Q: The target is a bacterial methyltransferase domain-containing protein.

Target sequence: MSVKESYDRVAGVYTETFFHELERKPFDRELLDRFAREVAGRGPVCDMGCGPGHVAAYLASRGVEALGVDLSPEMVAHAQRLSPGIPFRQGDMLSLDVGDGAWAGIAAFYSIIHVGRQDVVRALRELRRALRDGGALLLGFHGGQEVVHLDSWWEQPVSVDFTFFEPDEMTGYLKTAGFAVEESLARPPYAFEHQTRRVYILARKITP

Starting binder: MERIDLADRFELEIDGGWIYFRYISSNGNTHKELLADADDLIDYITTKKVLDLEDEEDRELAASFYEAVKEVMESL

The predicted pose of the binder on its target:
């Protein structure tokens, strides 16, 4: 069972659980406000691994030309329904159907965690290719060294790996892929979240 | 924004009401950890082995970092 199929199975419950989550995450909203100020007016900005599209919707509310991409067609359907003014489409971070330099920015919240360590640099290079010169990447993930496998989620059968990364480890992958890291921030989890440290890295495309 | 030196490679950063433990890793990368309280700092230091609390000098550093965070939070 693939990550795509797993998320298709839980897309409805995932949407109900998480679509409004930013309302309870003041740190994340402040970080997204900073990102929005940096990228607004510079072109399209992608919510990569958008799920129900709530990050894209938030960025749009801050004046950003937002769009979303998710591996799961069922997630895309929910995102389109919930935010009909925002374009959403199915896509794979490892091989995007988009031209070079198409996007001014990418926000990838908790989507890189489904990319195995052996493929992270390749994924980041694909994101870099999609970014314009000077384009910005805001990456969010779980802090740690573990790979956690989930066989059941909301009592649905799934098969999903969650790869946790240390901040210094991800900084290394970003530099190798051709990004300059501008900010590396971590916070403790809120009480209502899974109890992992939450890491956010702001990075910038390096152009030779 | 305000930065308070704690020791070599270690600072507190105060920005918009957020208090960060700011440090430079052995690979030369800068990271910031948001602190909820002074105990959060000790938990982070221990869990991520930022300091070795079996070493006396590092225990003294951790104690001084703890007190610095408490002072900053009491002033807010």
């Amino acid at each position: 069972m693939s990550v795509k199929e797993s998320y298709d199975r839980v897309a409805g419950v995932y949407t109900e659980t998480f679509f409004h989550e930013l309302e309870r995450k003041p740190f994340d909203r402040e970080l997204l406000d900073r990102f929005a100020r940096e990228v607004a007016g510079r072109g399209p900005v992608c919510d990569m691994g958008c799920g129900p599209g709530h990050v894209a919707a938030y960025l749009a509310s801050r004046g950003v030309e937002a769009l979303g991409v998710d591996l799961s067609p069922e997630m895309v359907a929910h995102a389109q329904r919930l935010s009909p003014g925002i374009p959403f489409r199915q896509g794979d971070m490892l091989s995007l159907d988009v031209g070079d330099g198409a996007w001014a920015g990418i926000a990838a919240f908790y989507s890189i965690i489904h990319v195995g360590r052996q493929d992270v640099v390749r994924a980041l290079r694909e994101l870099r290719r999609a970014l314009r010169d000077g384009g910005a990447l805001l990456l969010g993930f779980h802090g740690g060294q573990e790979v956690v496998h989930l066989d059941s989620w909301w009592e649905q059968p799934v098969s999903v790996d969650f790869t946790f990364f240390e901040p210094d480890e991800m900084t290394g992958y970003l530099k190798t892929a051709g990004f300059a890291v501008e900010e590396s921030l971590a916070r403790p989890p809120y009480a209502f979240e899974h109890q992992t440290r939450r890491v956010y890295i702001l990075a910038r495309k390096i152009t030779p | 924004m305000e930065r308070i030196d704690l020791a070599d490679r270690f600072e507190l950063e105060i920005d918009g009401g957020w208090i960060y433990f700011r440090y430079i890793s052995s690979n030369g990368n800068t990271h910031k950890e948001l602190l909820a309280d002074a105990d959060d700092l000790i938990d982070y230091i221990t869990t991520k082995k930022v300091l070795d609390l079996e070493d006396e000098e590092d225990r003294e550093l951790a104690a001084s970092f703890y007190e610095a965070v408490k002072e900053v939070m009491e002033s807010l």

A: All structures and binding effects here are predicted by computation, not measured in a laboratory.

Q: Do W18F and N29D together improve or worsen predicted binding?

A: They worsen it greatly. The binder's Trp18 lay against target Phe27 and hydrogen-bonded to Glu30, while its Asn29 hydrogen-bonded to target Asp168 and Lys175. Phenylalanine cannot donate a hydrogen bond, and aspartate may repel Asp168, so either could be responsible. The binder shifts to another pose, and the starting sequence remains the working design.

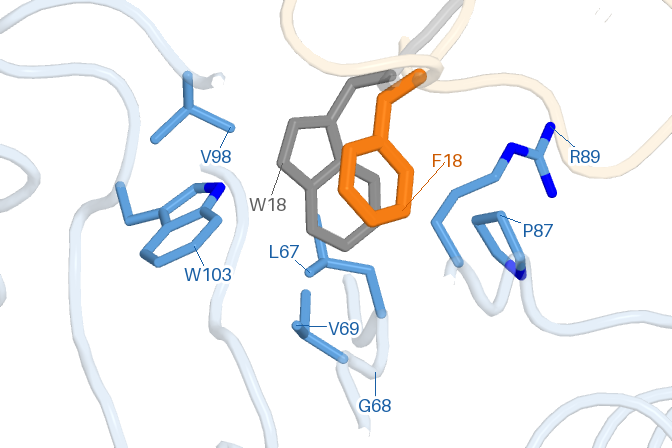
W18F near target Leu67, Val69, Pro87 and Arg89, with the old binder overlaid on the new pose (old side chain gray, new orange, target residues blue). Each close-up shows one of several predicted models, with close polar atoms joined by dashes; the discussion ignores those that don't recur across predictions.

Q: What is your best estimate for Y20L: does it strengthen, weaken or preserve binding?

A: It weakens it sharply, by this estimate. Tyr20, in the binder's third strand, rested against target Phe27, and with leucine no reliable pose emerges. A smaller, nonaromatic side chain may cover that ring poorly.

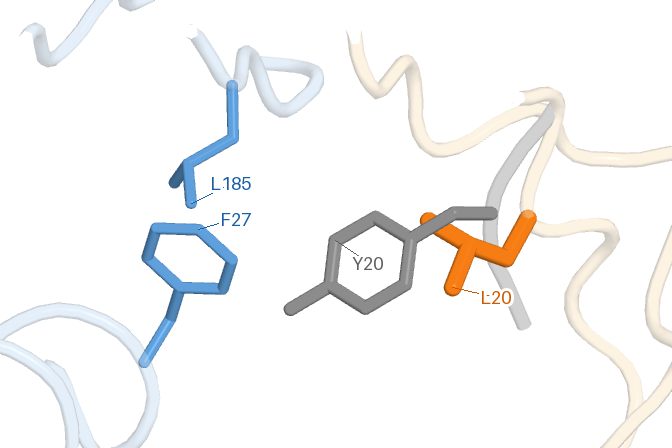
Y20L with target Phe27 and Leu185.

Q: Assume T30I is introduced. Is binding predicted to drop?

A: No, it's predicted to stay about level. Threonine and isoleucine at this position in the binder's fourth strand both only graze target Ser184. The working design keeps threonine.

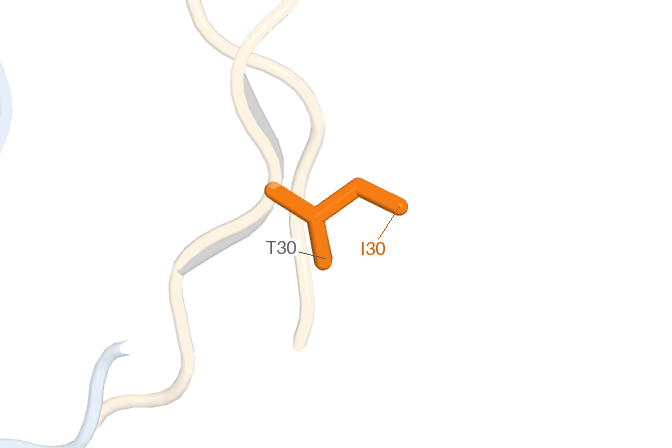
T30I, with no target residue close enough to draw.

Q: Is the effect of W18R with T47S on affinity positive, negative or null?

A: Positive, as modelled, and this becomes the working design. The binder's Arg18 still lies against target Phe27 and replaces the hydrogen bond to Glu30 with a salt bridge. Arginine's long stem and charged tip suit an aromatic ring beside an acid. Neither threonine nor serine at binder position 47 holds a lasting contact, though neighboring Lys48 now presses against target Glu166. The new salt bridge is a plausible cause, but the substitutions aren't separated.

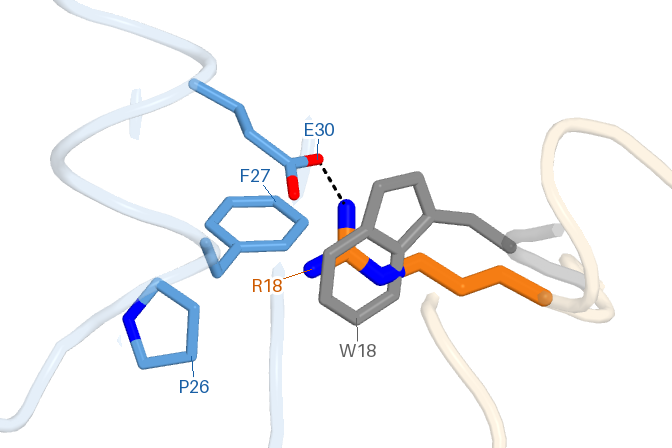
W18R with target Pro26, Phe27 and Glu30.

Q: After N27H and Y44E, how well does the binder bind?

A: Much less well, the prediction says. In a binder loop, His27 preserves asparagine's hydrogen bond to target Asp168. In the first helix, Tyr44 brushed target Arg197, whereas Glu44 finds no stable partner. The binder's Lys48 also loses target Glu166, and its Glu33 loses contact with target Ala186. That hints at a disturbed helix, without establishing which substitution is responsible.

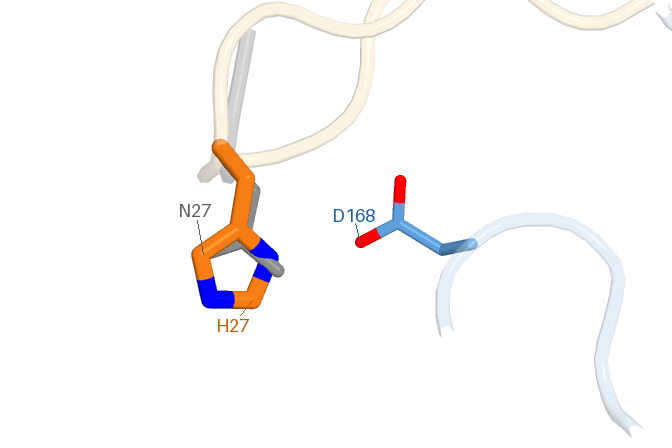
N27H with target Asp168.

Q: Is the binder expected to bind better with T30V?

A: No, about the same. Like the threonine it replaces, valine only skims target Ser184, so the hydroxyl seems unimportant. The working design is unchanged.

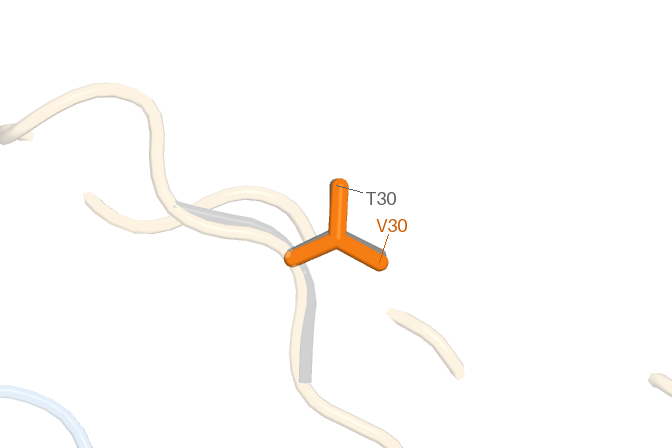
T30V, with no target residue within drawing range.

Q: Does E33A improve or worsen binding?

A: It worsens predicted binding considerably. Glu33, in the binder's fourth strand, lay against target Ala186 and formed a salt bridge with Arg197. Alanine cannot pair with that charge, and the binder adopts a different pose, with Ala33 against target Gln145. The salt bridge may help position this working design, which keeps Glu33.

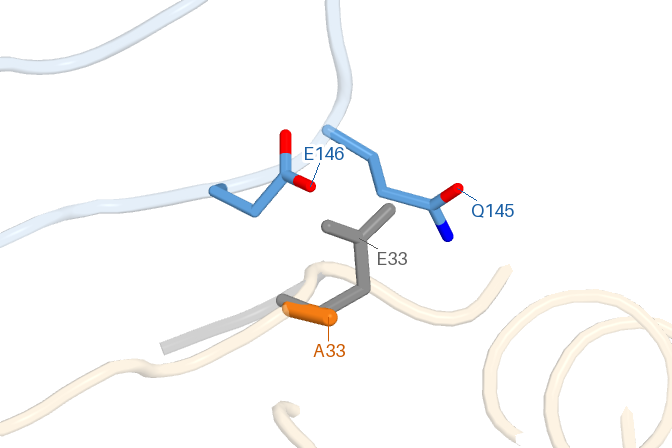
E33A near target Gln145 and Glu146, with the old binder overlaid on the new pose.

Q: Would you estimate that H31Y with K32L strengthens, weakens or preserves binding?

A: It weakens it severely, by this estimate, leaving no dependable pose. The binder's His31 nestled against target Pro167 and hydrogen-bonded to Asp168 and Ser184. Its Lys32 formed a salt bridge with target Glu183 and paired backbones with Ser184 and Ala186, joining the binder's strand to the target's. Tyrosine may be too large and leucine lacks the charge, but their effects can't be told apart.

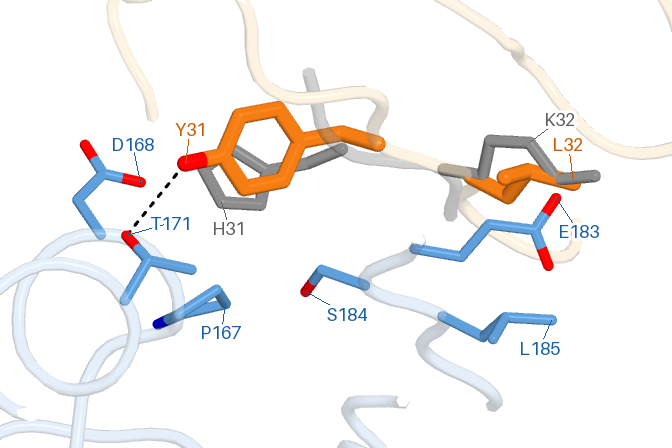
H31Y and K32L with target Pro167, Asp168, Glu183, Ser184 and Leu185.

Q: Suppose K48A is made. Is binding predicted to drop?

A: No, it's predicted to rise, making this the working design. The binder gives up its Lys48 salt bridge to target Glu166, and Ala48 only lightly meets Glu166 and Arg197. Its Tyr20 also loses contact with target Phe27. In exchange, binder Asp40 settles against target Pro188, and binder Ser47 hydrogen-bonds to Arg197. Removing a long, positive side chain near that arginine may let the helix sit more favorably.

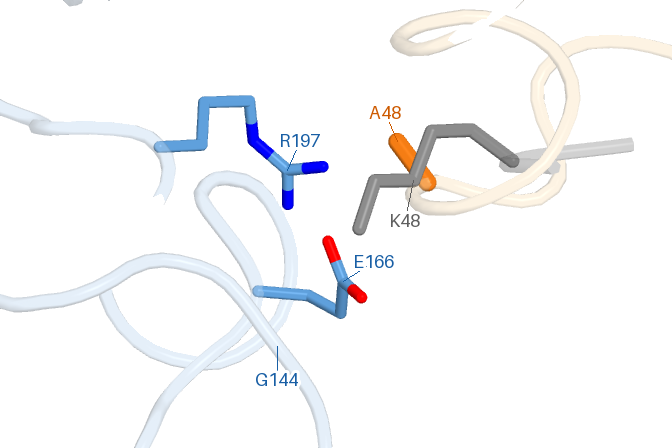
K48A with target Gly144, Glu166 and Arg197.

Q: Is the effect of H31D with A48E positive, negative or null?

A: Strongly negative in the prediction, with no trustworthy pose. Aspartate removes the binder's His31 ring and puts an acid beside its former partner, target Asp168. Glutamate at binder position 48 brings another near target Glu166. Repulsion at either site could explain the loss.

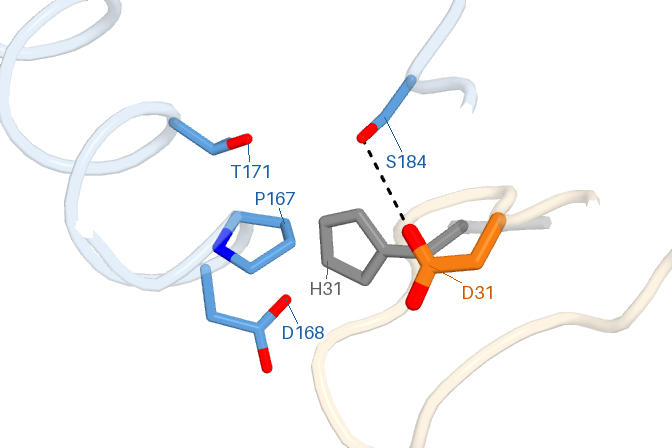
H31D with target Pro167, Asp168, Thr171 and Ser184.

Q: How well does the binder bind after Y23H?

A: Probably about as well as before. Neither tyrosine nor histidine at this position in the binder's third strand consistently reaches the target. The working design keeps Tyr23.

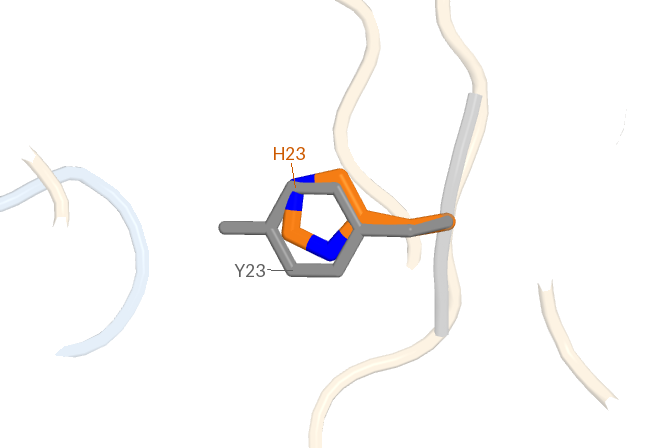
Y23H, with no target residue near enough to show.

Q: Does the binder bind better with K32N?

A: No, it's predicted to bind worse. The binder's Asn32 retains the backbone pairing and the contact with target Leu185, and adds a hydrogen bond to the backbone of Ser184. But the salt bridge to target Glu183 disappears, as does binder Asp40's contact with Pro188. The new bond apparently can't make up for them, so Lys32 stays.

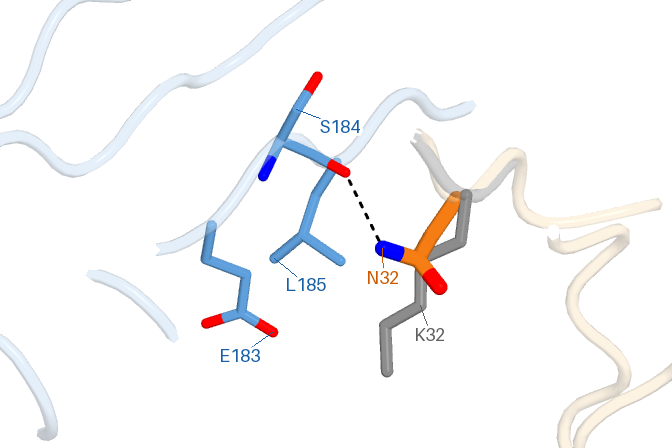
K32N with target Glu183, Ser184 and Leu185.

Q: Do N27Y and N29L improve or worsen binding?

A: They worsen it greatly in the model, which finds no convincing pose. Both binder asparagines hydrogen-bonded to target Asp168, and Asn29 also bonded to Lys175 and rested on Thr171. Leucine's side chain cannot make those bonds, and tyrosine may be too bulky for the loop. Either or both could matter.

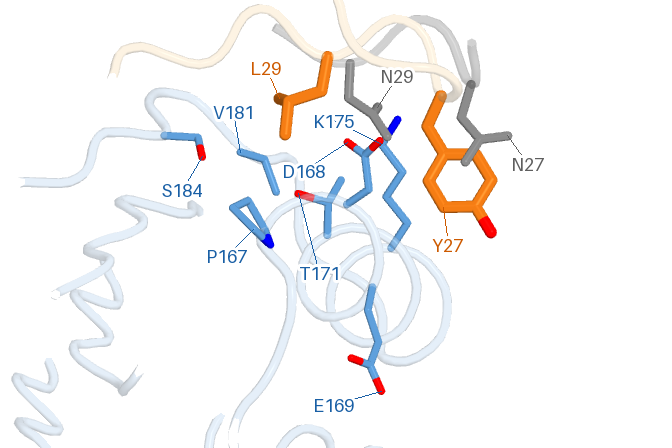
N27Y and N29L with target Asp168, Thr171, Lys175 and their neighbors.

Q: What is your estimate for E33R with D40S: stronger, weaker or preserved binding?

A: Far weaker, by this estimate, and the pose is uncertain. In the working design, the binder's Glu33 lies against target Ala186 and Arg187, and its Asp40 against Pro188. Together the substitutions remove negative charge and add positive charge near target Arg187 and Arg197, which is probably unfavorable, though neither is assessed alone.

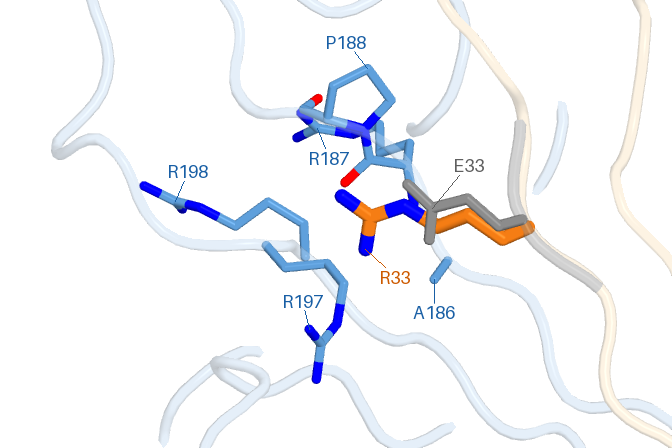
E33R with target Ala186, Arg187, Pro188 and Arg197, the variant overlaid on the earlier design's pose.

Q: Assume Y23H and E33A are introduced together. Is binding predicted to drop?

A: No, it's predicted to rise, and both are kept. The binder's His23 stays clear of the target, Ala33 just grazes target Ala186, and binder Ser47 gains a backbone hydrogen bond to target Arg197. Y23H alone was neutral, which points toward E33A or the combination. When E33A was harmful earlier, the binder still had Lys48, and its Glu33 formed a salt bridge with Arg197. Here that bridge is already gone, so trimming the side chain may cost little and let the helix settle.

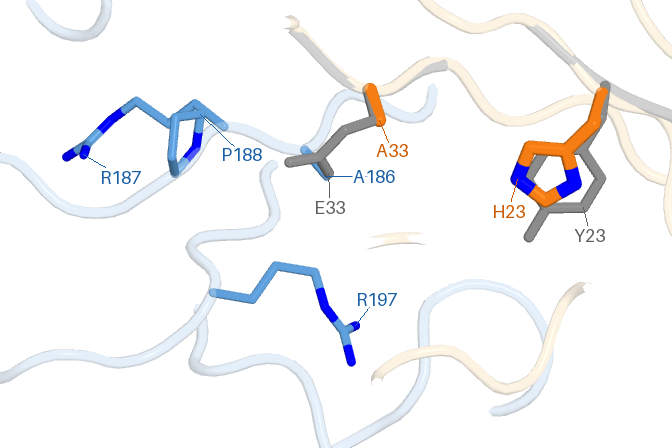
E33A and Y23H with target Ala186, Arg187, Pro188 and Arg197.

Q: Which design is best overall?

A: That last one, carrying W18R, Y23H, E33A, T47S and K48A. It is predicted to bind far better than the start, with a confidently modelled interface.

Final binder: MERIDLADRFELEIDGGRIYFRHISSNGNTHKALLADADDLIDYITSAKVLDLEDEEDRELAASFYEAVKEVMESL

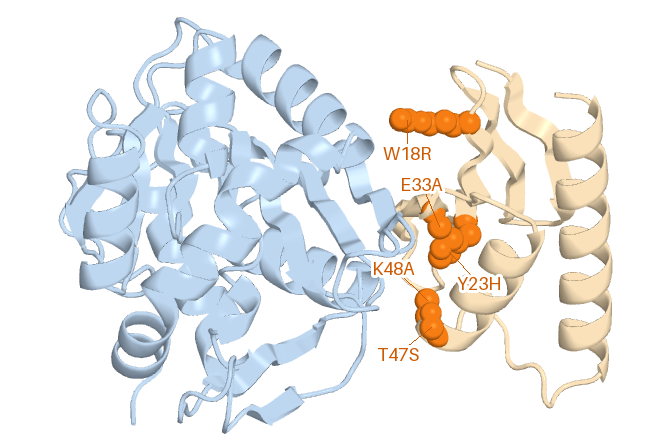
The final complex, with the target pale blue, the binder pale orange and side chains that differ from the start as orange spheres.

Q: What does this target want from a binder?

A: The predictions favor a strand that pairs with target Ser184 and Ala186 through the backbones of binder Lys32 and Leu34. Position 32 prefers a positive side chain for target Glu183, while hydrophobic Leu34 covers target Phe27 and Arg187. Around target Asp168, they favor compact hydrogen-bonding groups: the binder's Ser25, Asn27, Asn29 and His31. Arginine at binder position 18 suits target Glu30, and tyrosine fares far better than leucine at 20, although its contact with Phe27 doesn't persist.

Along the binder's first helix, Asp40 meets target Pro188, and Tyr44 and Ser47 engage Arg197. Small side chains suit binder position 48 and, conditionally, 33, where alanine helped only alongside K48A and Y23H. Binder positions 23 and 30 tolerate the changes tried.

The predictions argue against losing the charge at binder position 32. More tentatively, since these substitutions came in pairs, they discourage acids or bulky replacements facing target Asp168, and added positive charge near target Arg187 and Arg197.